Side-chain replacements in a nanobody against a DUF2188 protein

The target was a DUF2188 domain-containing protein from Gammaproteobacteria.

Target sequence: MMIKVQHQDHQWQVVQPDAAPVPFESGASAFDFANDLARAHHAETGDSSGVRVEVGEAFVDAVHYD

Starting nanobody, numbered sequentially along the chain: QVQLQESGGGLVQAGGSLRLSCAASGSVSNIRQMGWYRQAPGKLRELVAAITFSGVTRYADSVKGRFTISRDNAKNTVYLQMNSLKAEDTAVYYCNALRVDYHDAAQYWGQGTQVTVSS

Structure prediction before any mutation:
Amino acid sequence: MMIKVQHQDHQWQVVQPDAAPVPFESGASAFDFANDLARAHHAETGDSSGVRVEVGEAFVDAVHYD
Amino acid sequence: QVQLQESGGGLVQAGGSLRLSCAASGSVSNIRQMGWYRQAPGKLRELVAAITFSGVTRYADSVKGRFTISRDNAKNTVYLQMNSLKAEDTAVYYCNALRVDYHDAAQYWGQGTQVTVSS
Repeated sequence: MMIKVQHQDHQWQVVQPDAAPVPFESGASAFDFANDLARAHHAETGDSSGVRVEVGEAFVDAVHYD
Repeated sequence: QVQLQESGGGLVQAGGSLRLSCAASGSVSNIRQMGWYRQAPGKLRELVAAITFSGVTRYADSVKGRFTISRDNAKNTVYLQMNSLKAEDTAVYYCNALRVDYHDAAQYWGQGTQVTVSS
């Protein structure tokens, strides 16, 4: 599962598959929340999970659990 | 603006050890991840290891069990302990930092430090 941290409409959003985006005012808070989601998913399912962060117009892989 | 200064590279025999350091300075608030990439001649730059501000680590498969990344958040410094070095570990090692603040995110790179493993 790949979780995105992206900046849209003057807000940060944490986006996971099949769920509504979760908004944040701070990018740091969005990143920490996404990191916790990815870690919990991996711990509960054993599946690979990770976080990608929007930097400019591209995404950078940041956190990965496998 | 963030500046990254690598140190600790050099020449070492196969089976030996090195410890790399990378100190971050400048606008270091909200660095959320730091790590190491490497590039050998004629190859693409590849992830070696990364660590988040909260301590979560990631390793390339080729280095798992031999390399350990760690951090000192008070000094904004990350370390890469490299054990059981092999010829294929020969590369320029680059420090990387991911900063995610209130308004934007940015990446920063160091100038690189050479690691050469001889037989």

All structures and binding outcomes described here were computed, and none was measured.

1. The binder bearing V100Q was predicted to engage the target far less tightly than the starting design, which remained the running best. In CDR3, V100 had rested against target G27, whereas the glutamine variant could not be placed reliably on the target. Glycine lets a neighbor approach the backbone closely, so this site probably suited a compact, nonpolar side chain better than a longer, polar one.

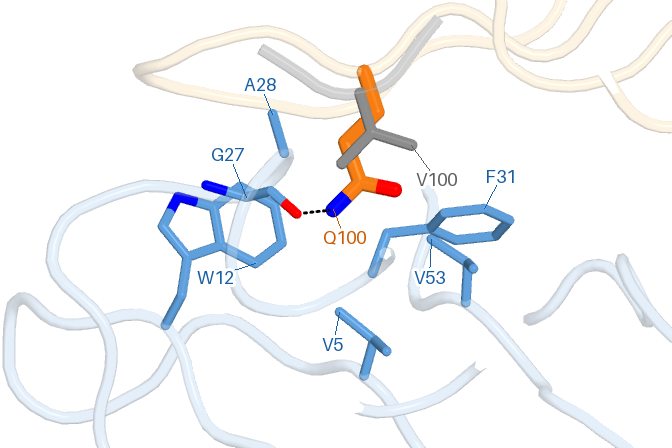
V100Q near target W12, G27, F31 and V53, with the old side chain gray, the new one orange and target residues blue. Only one of the repeated predictions is pictured each time, with dashes for its possible hydrogen bonds; only those that persist from model to model count as bonds in the text.

2. Computationally, the binder carrying Y102D and A106M bound favorably compared with the running best, and both CDR3 replacements were carried forward. Y102 had lain against target E25 and S26 and hydrogen-bonded to E25. Aspartate gave up those contacts but kept the backbone hydrogen bond to target W12. M106, like the alanine, only grazed target V55, and binder R58 gained a hydrogen bond to the backbone of target A62. These contacts did not clearly explain the gain, and neither replacement could be credited alone.

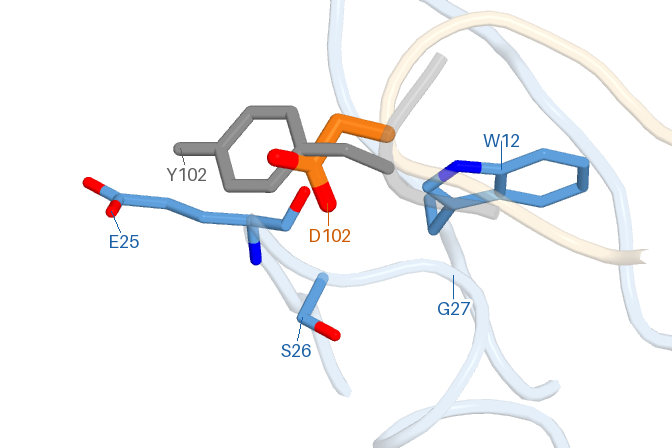
Y102D beside target W12, E25, S26 and G27.

3. The predicted effect of R32K with L98N on affinity was severely detrimental. In CDR1, R32 had packed against target A28 and F31 and formed a salt bridge with target D32, while L98 in CDR3 had touched target V53. The variant yielded no dependable model of the complex. Since lysine preserves the positive charge, exchanging a hydrophobic leucine for a polar asparagine seemed the likelier cause.

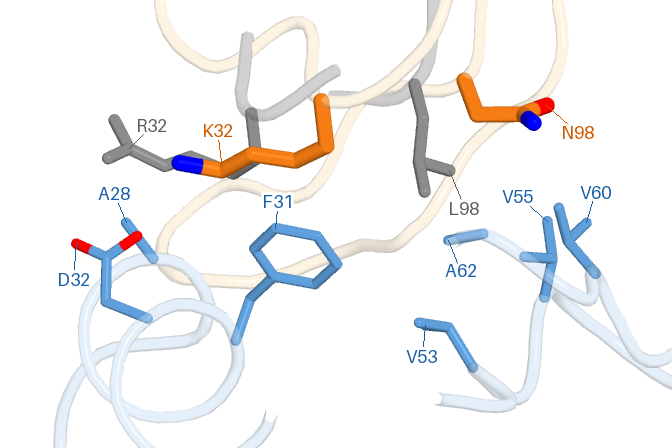
R32K and L98N with target A28, F31, D32, V53 and A62.

4. Carrying D102S, the binder was impaired in modelled binding relative to the running best. Serine retained the backbone hydrogen bond to target W12, so the contacts offered no explanation. A small, polar side chain was evidently insufficient, which suggested a contribution from the carboxylate itself.

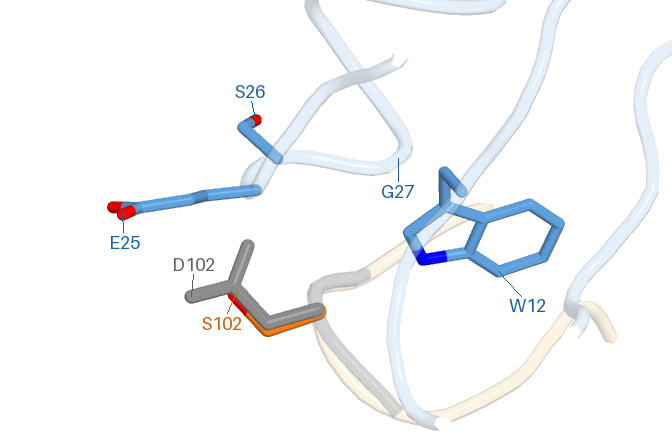
D102S near target W12, E25, S26 and G27.

5. Bearing the D102F replacement, the binder was expected to bind the target less strongly. Phenylalanine kept the bond to target W12, packed against target E25 and S26, and added a main-chain hydrogen bond with target G27. More contacts thus did not make a better design. As with the original tyrosine, an aromatic ring may have been a poorer match than aspartate for this polar loop.

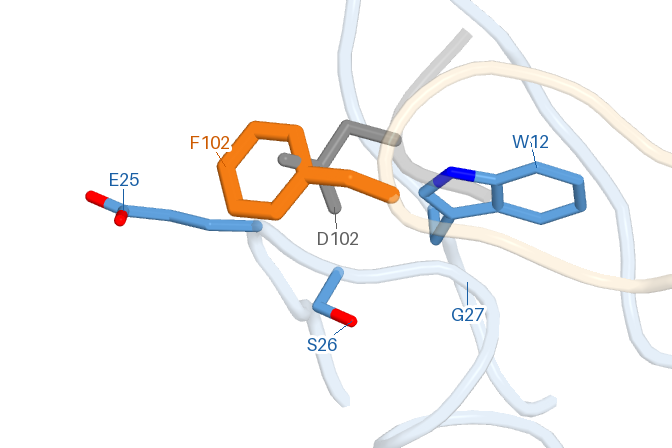
D102F alongside target W12, E25, S26 and G27.

6. The binder bearing R32M and V56I was predicted to engage the target about as tightly as the running best, and neither replacement was kept. M32 preserved the packing against target A28 and F31 but lost the salt bridge to target D32. In CDR2, I56 met target Y65 as valine had. Elsewhere, binder T52 gained contact with target F31, and binder D61 came near the like-charged target D66. The salt bridge appeared dispensable here, although other changes may have offset its loss.

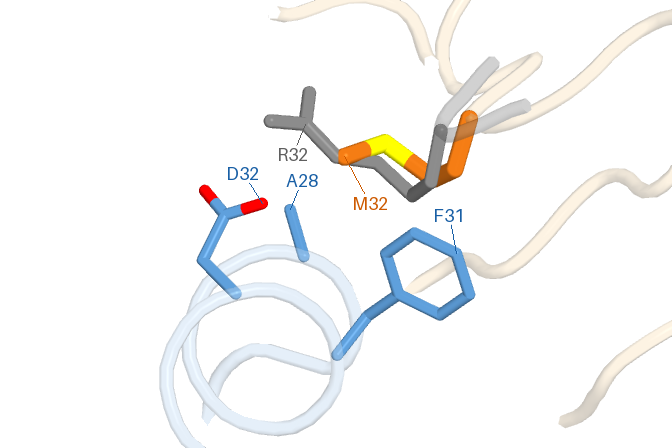
R32M beside target A28, F31 and D32.

7. Computationally, the binder carrying D102L bound unfavorably compared with the running best. Leucine kept the backbone bond to target W12, touched target S26 and added a main-chain bond with target G27, while binder R58 lost its bond to target A62. The result again suggested that hydrophobic packing was no substitute for aspartate at this position.

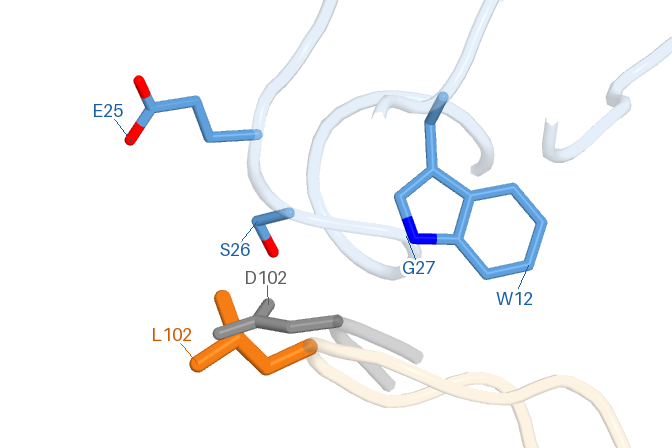
D102L with target W12, E25, S26 and G27.

8. The computed effect of Q33Y with D101T on affinity was strongly detrimental. Q33 in CDR1 had rested against target A62, and the backbone of D101 in CDR3 had hydrogen-bonded to target W12 and G27. No reliable bound arrangement emerged for the variant. The bulky tyrosine may have crowded the target strand, or the β-branched threonine may have distorted CDR3, but their effects could not be separated.

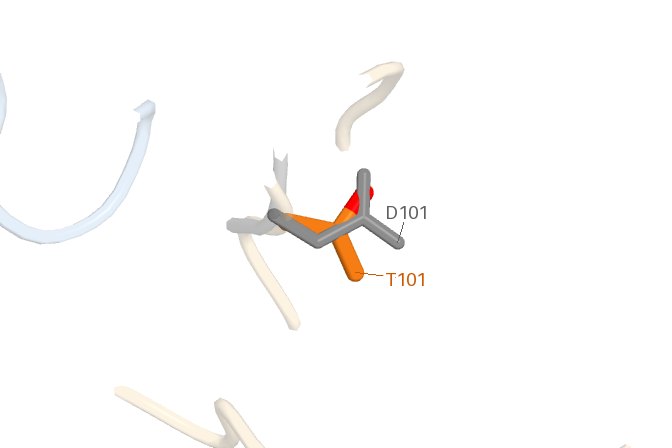
D101T, with no target residue near enough to be drawn.

9. Carrying A105L, the binder was greatly impaired in predicted binding relative to the running best. A105 in CDR3 had lightly brushed target W12 and the stretch from V53 to G56, and with leucine the binder's placement became uncertain. The alanine probably occupied a confined space, so its light contacts did not signal room for a larger side chain.

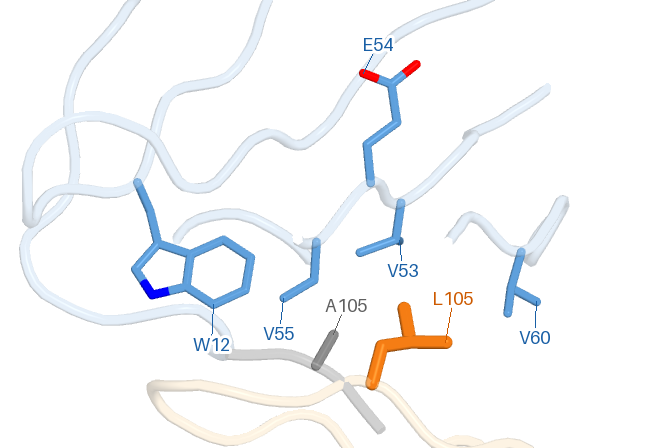
A105L among target W12, V53, E54, V55 and V60.

10. Bearing the R32K replacement alone, the binder was predicted to bind the target more strongly, and it became the running best. Lysine retained both the packing against target A28 and F31 and the salt bridge with target D32. Around target A62, binder Q33 gained a hydrogen bond to the backbone and binder L98 gained packing, while binder R58 lost its bond. The slimmer cation may have let the binder settle better against this strand. This result also pointed to L98N as the damaging replacement in variant 3.

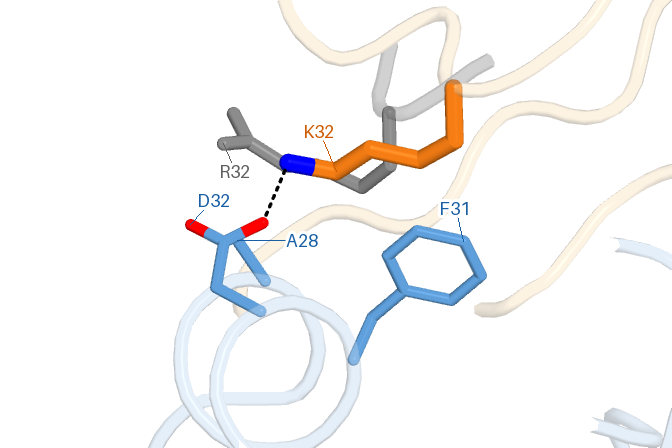
R32K next to target A28, F31 and D32.

11. The binder bearing Q33T engaged the target more tightly in the model than the running best did, and the replacement was carried forward. Threonine kept the hydrogen bond to the backbone of target A62 but shed glutamine's packing against that residue. A shorter, less flexible side chain plausibly supplied the bond at a lower entropic cost.

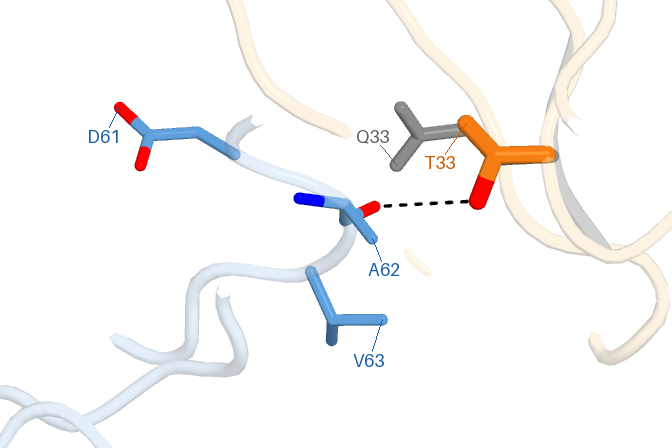
Q33T beside target D61, A62 and V63.

12. Computationally, the binder carrying D101W bound unfavorably compared with the running best. D101 had made main-chain hydrogen bonds with G27 and A28 in the target's helix, and tryptophan kept only the bond to G27. Its large ring gained no packing in return and may have pulled the CDR3 backbone out of alignment.

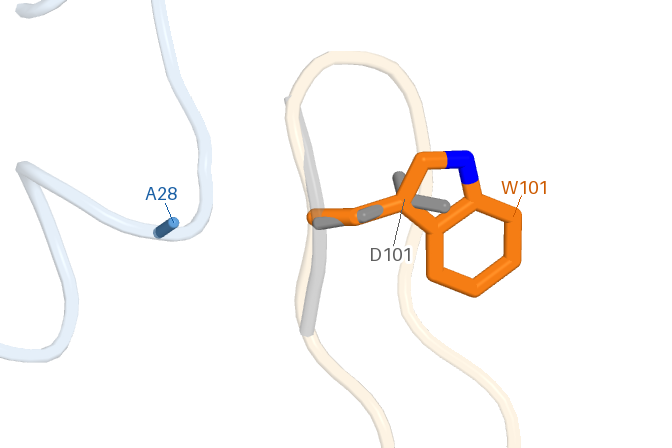
D101W near target A28.

13. Essentially no effect on affinity was expected from T52S, and the running best kept its threonine. T52 in CDR2 had packed against target V63, which serine scarcely reached. Binder T33, V56 and V100 gained contacts with target A62, V63 and V53, respectively, while binder K32 lost contact with target A28. These small adjustments apparently balanced out.

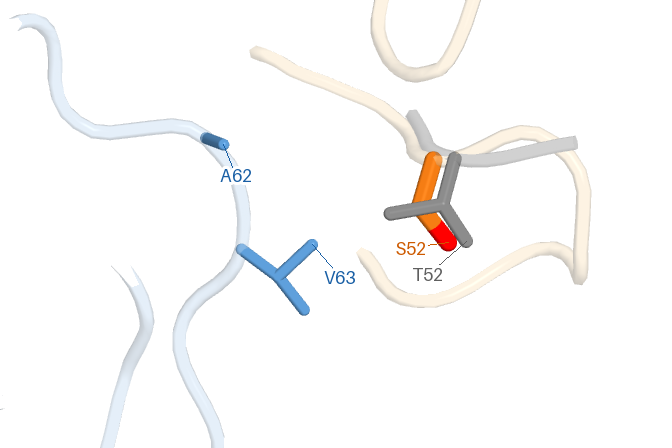
T52S with target A62 and V63.

14. Carrying V100M and D101W, the binder was severely impaired in computed binding relative to the running best. Methionine kept valine's contacts with target G27 and F31 and also reached target W12 and V53, while W101 again lacked the bond to target A28. At target A62, binder T33 traded its hydrogen bond for packing, and binder L98 lost contact. Because D101W alone had cost less, methionine probably added to the damage, perhaps by wedging the surfaces out of register.

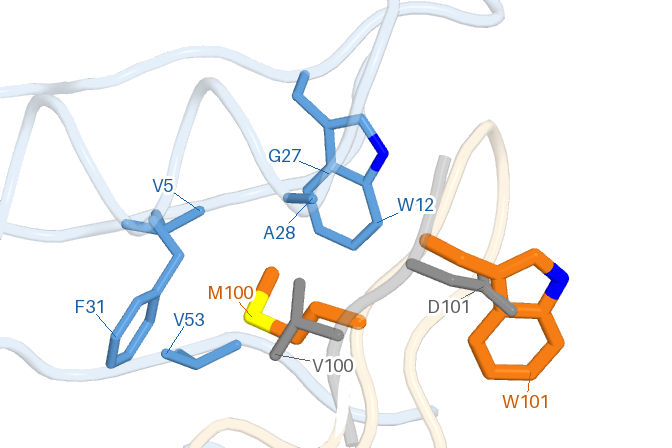
V100M and D101W with target W12, G27, A28, F31 and V53.

15. Bearing the D101N replacement, the binder was predicted to bind the target with about the same strength, and aspartate was retained. Asparagine, similar in shape but neutral, preserved the main-chain bonds with target G27 and A28. Backbone geometry therefore seemed to matter more than charge at this position.

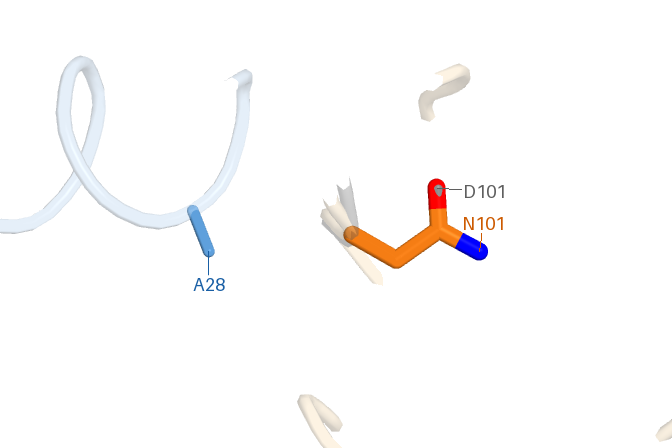
D101N beside target A28.

16. The binder bearing H103G and Q107E was expected to engage the target far less tightly than the running best. In CDR3, the backbone of H103 had hydrogen-bonded to target H7, and Q107 had lain against target V60. The variant had no well-defined position on the target. Glycine may have loosened the loop, or glutamate may have brought a charge against a nonpolar surface, but neither was tested alone.

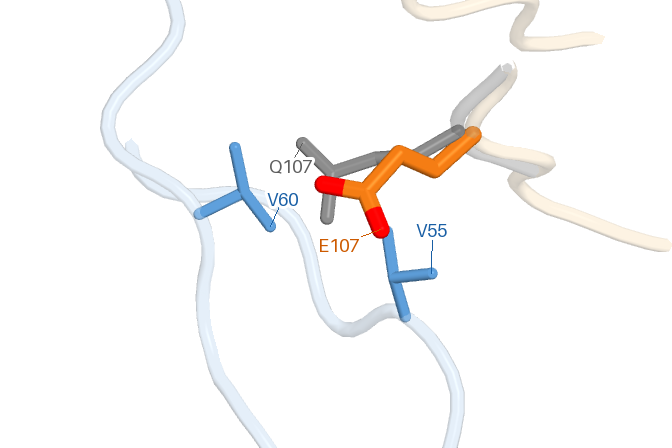
Q107E near target V55 and V60, with the variant superimposed on the earlier design's pose.

The best design overall carried R32K, Q33T, Y102D and A106M. It was predicted to bind far better than the starting design, and its interface was modelled with confidence.

Final sequence: QVQLQESGGGLVQAGGSLRLSCAASGSVSNIKTMGWYRQAPGKLRELVAAITFSGVTRYADSVKGRFTISRDNAKNTVYLQMNSLKAEDTAVYYCNALRVDDHDAMQYWGQGTQVTVSS

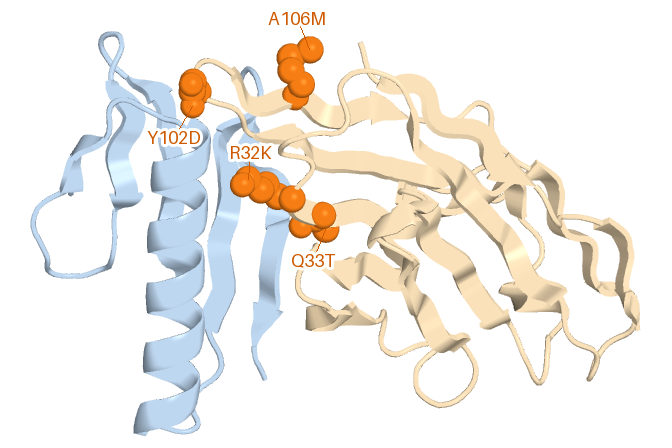
The final complex, with the target pale blue, the binder pale orange and side chains that differ from the start as orange spheres.

Taken together, the predictions favored a binder whose CDR3 backbone, at positions 101 to 103, hydrogen-bonded to target H7, W12, G27 and A28. Aspartate or asparagine served at 101. At 102, aspartate, which in the final complex also bonded to target S26, was preferred to serine, leucine and phenylalanine. Closely fitted nonpolar side chains flanked this segment: binder L98 against target V53 and A62, binder V100 against target G27 and F31, and binder A105 against target W12.

In CDR1, the predictions favored lysine at 32, packed against the helix and paired with target D32, and a short hydrogen-bonding threonine at 33, facing the backbone of target A62. CDR2 covered target V63, H64 and Y65, with binder R58 forming a salt bridge to target D61, and it tolerated conservative replacements at 52 and, in a paired variant, 56. The predictions argued against added bulk at binder positions 100, 101 and 105 and against polar amides at 98 and 100. Tyrosine at 33, threonine at 101, glycine at 103 and glutamate at 107 were also suspect, though only on the evidence of paired replacements.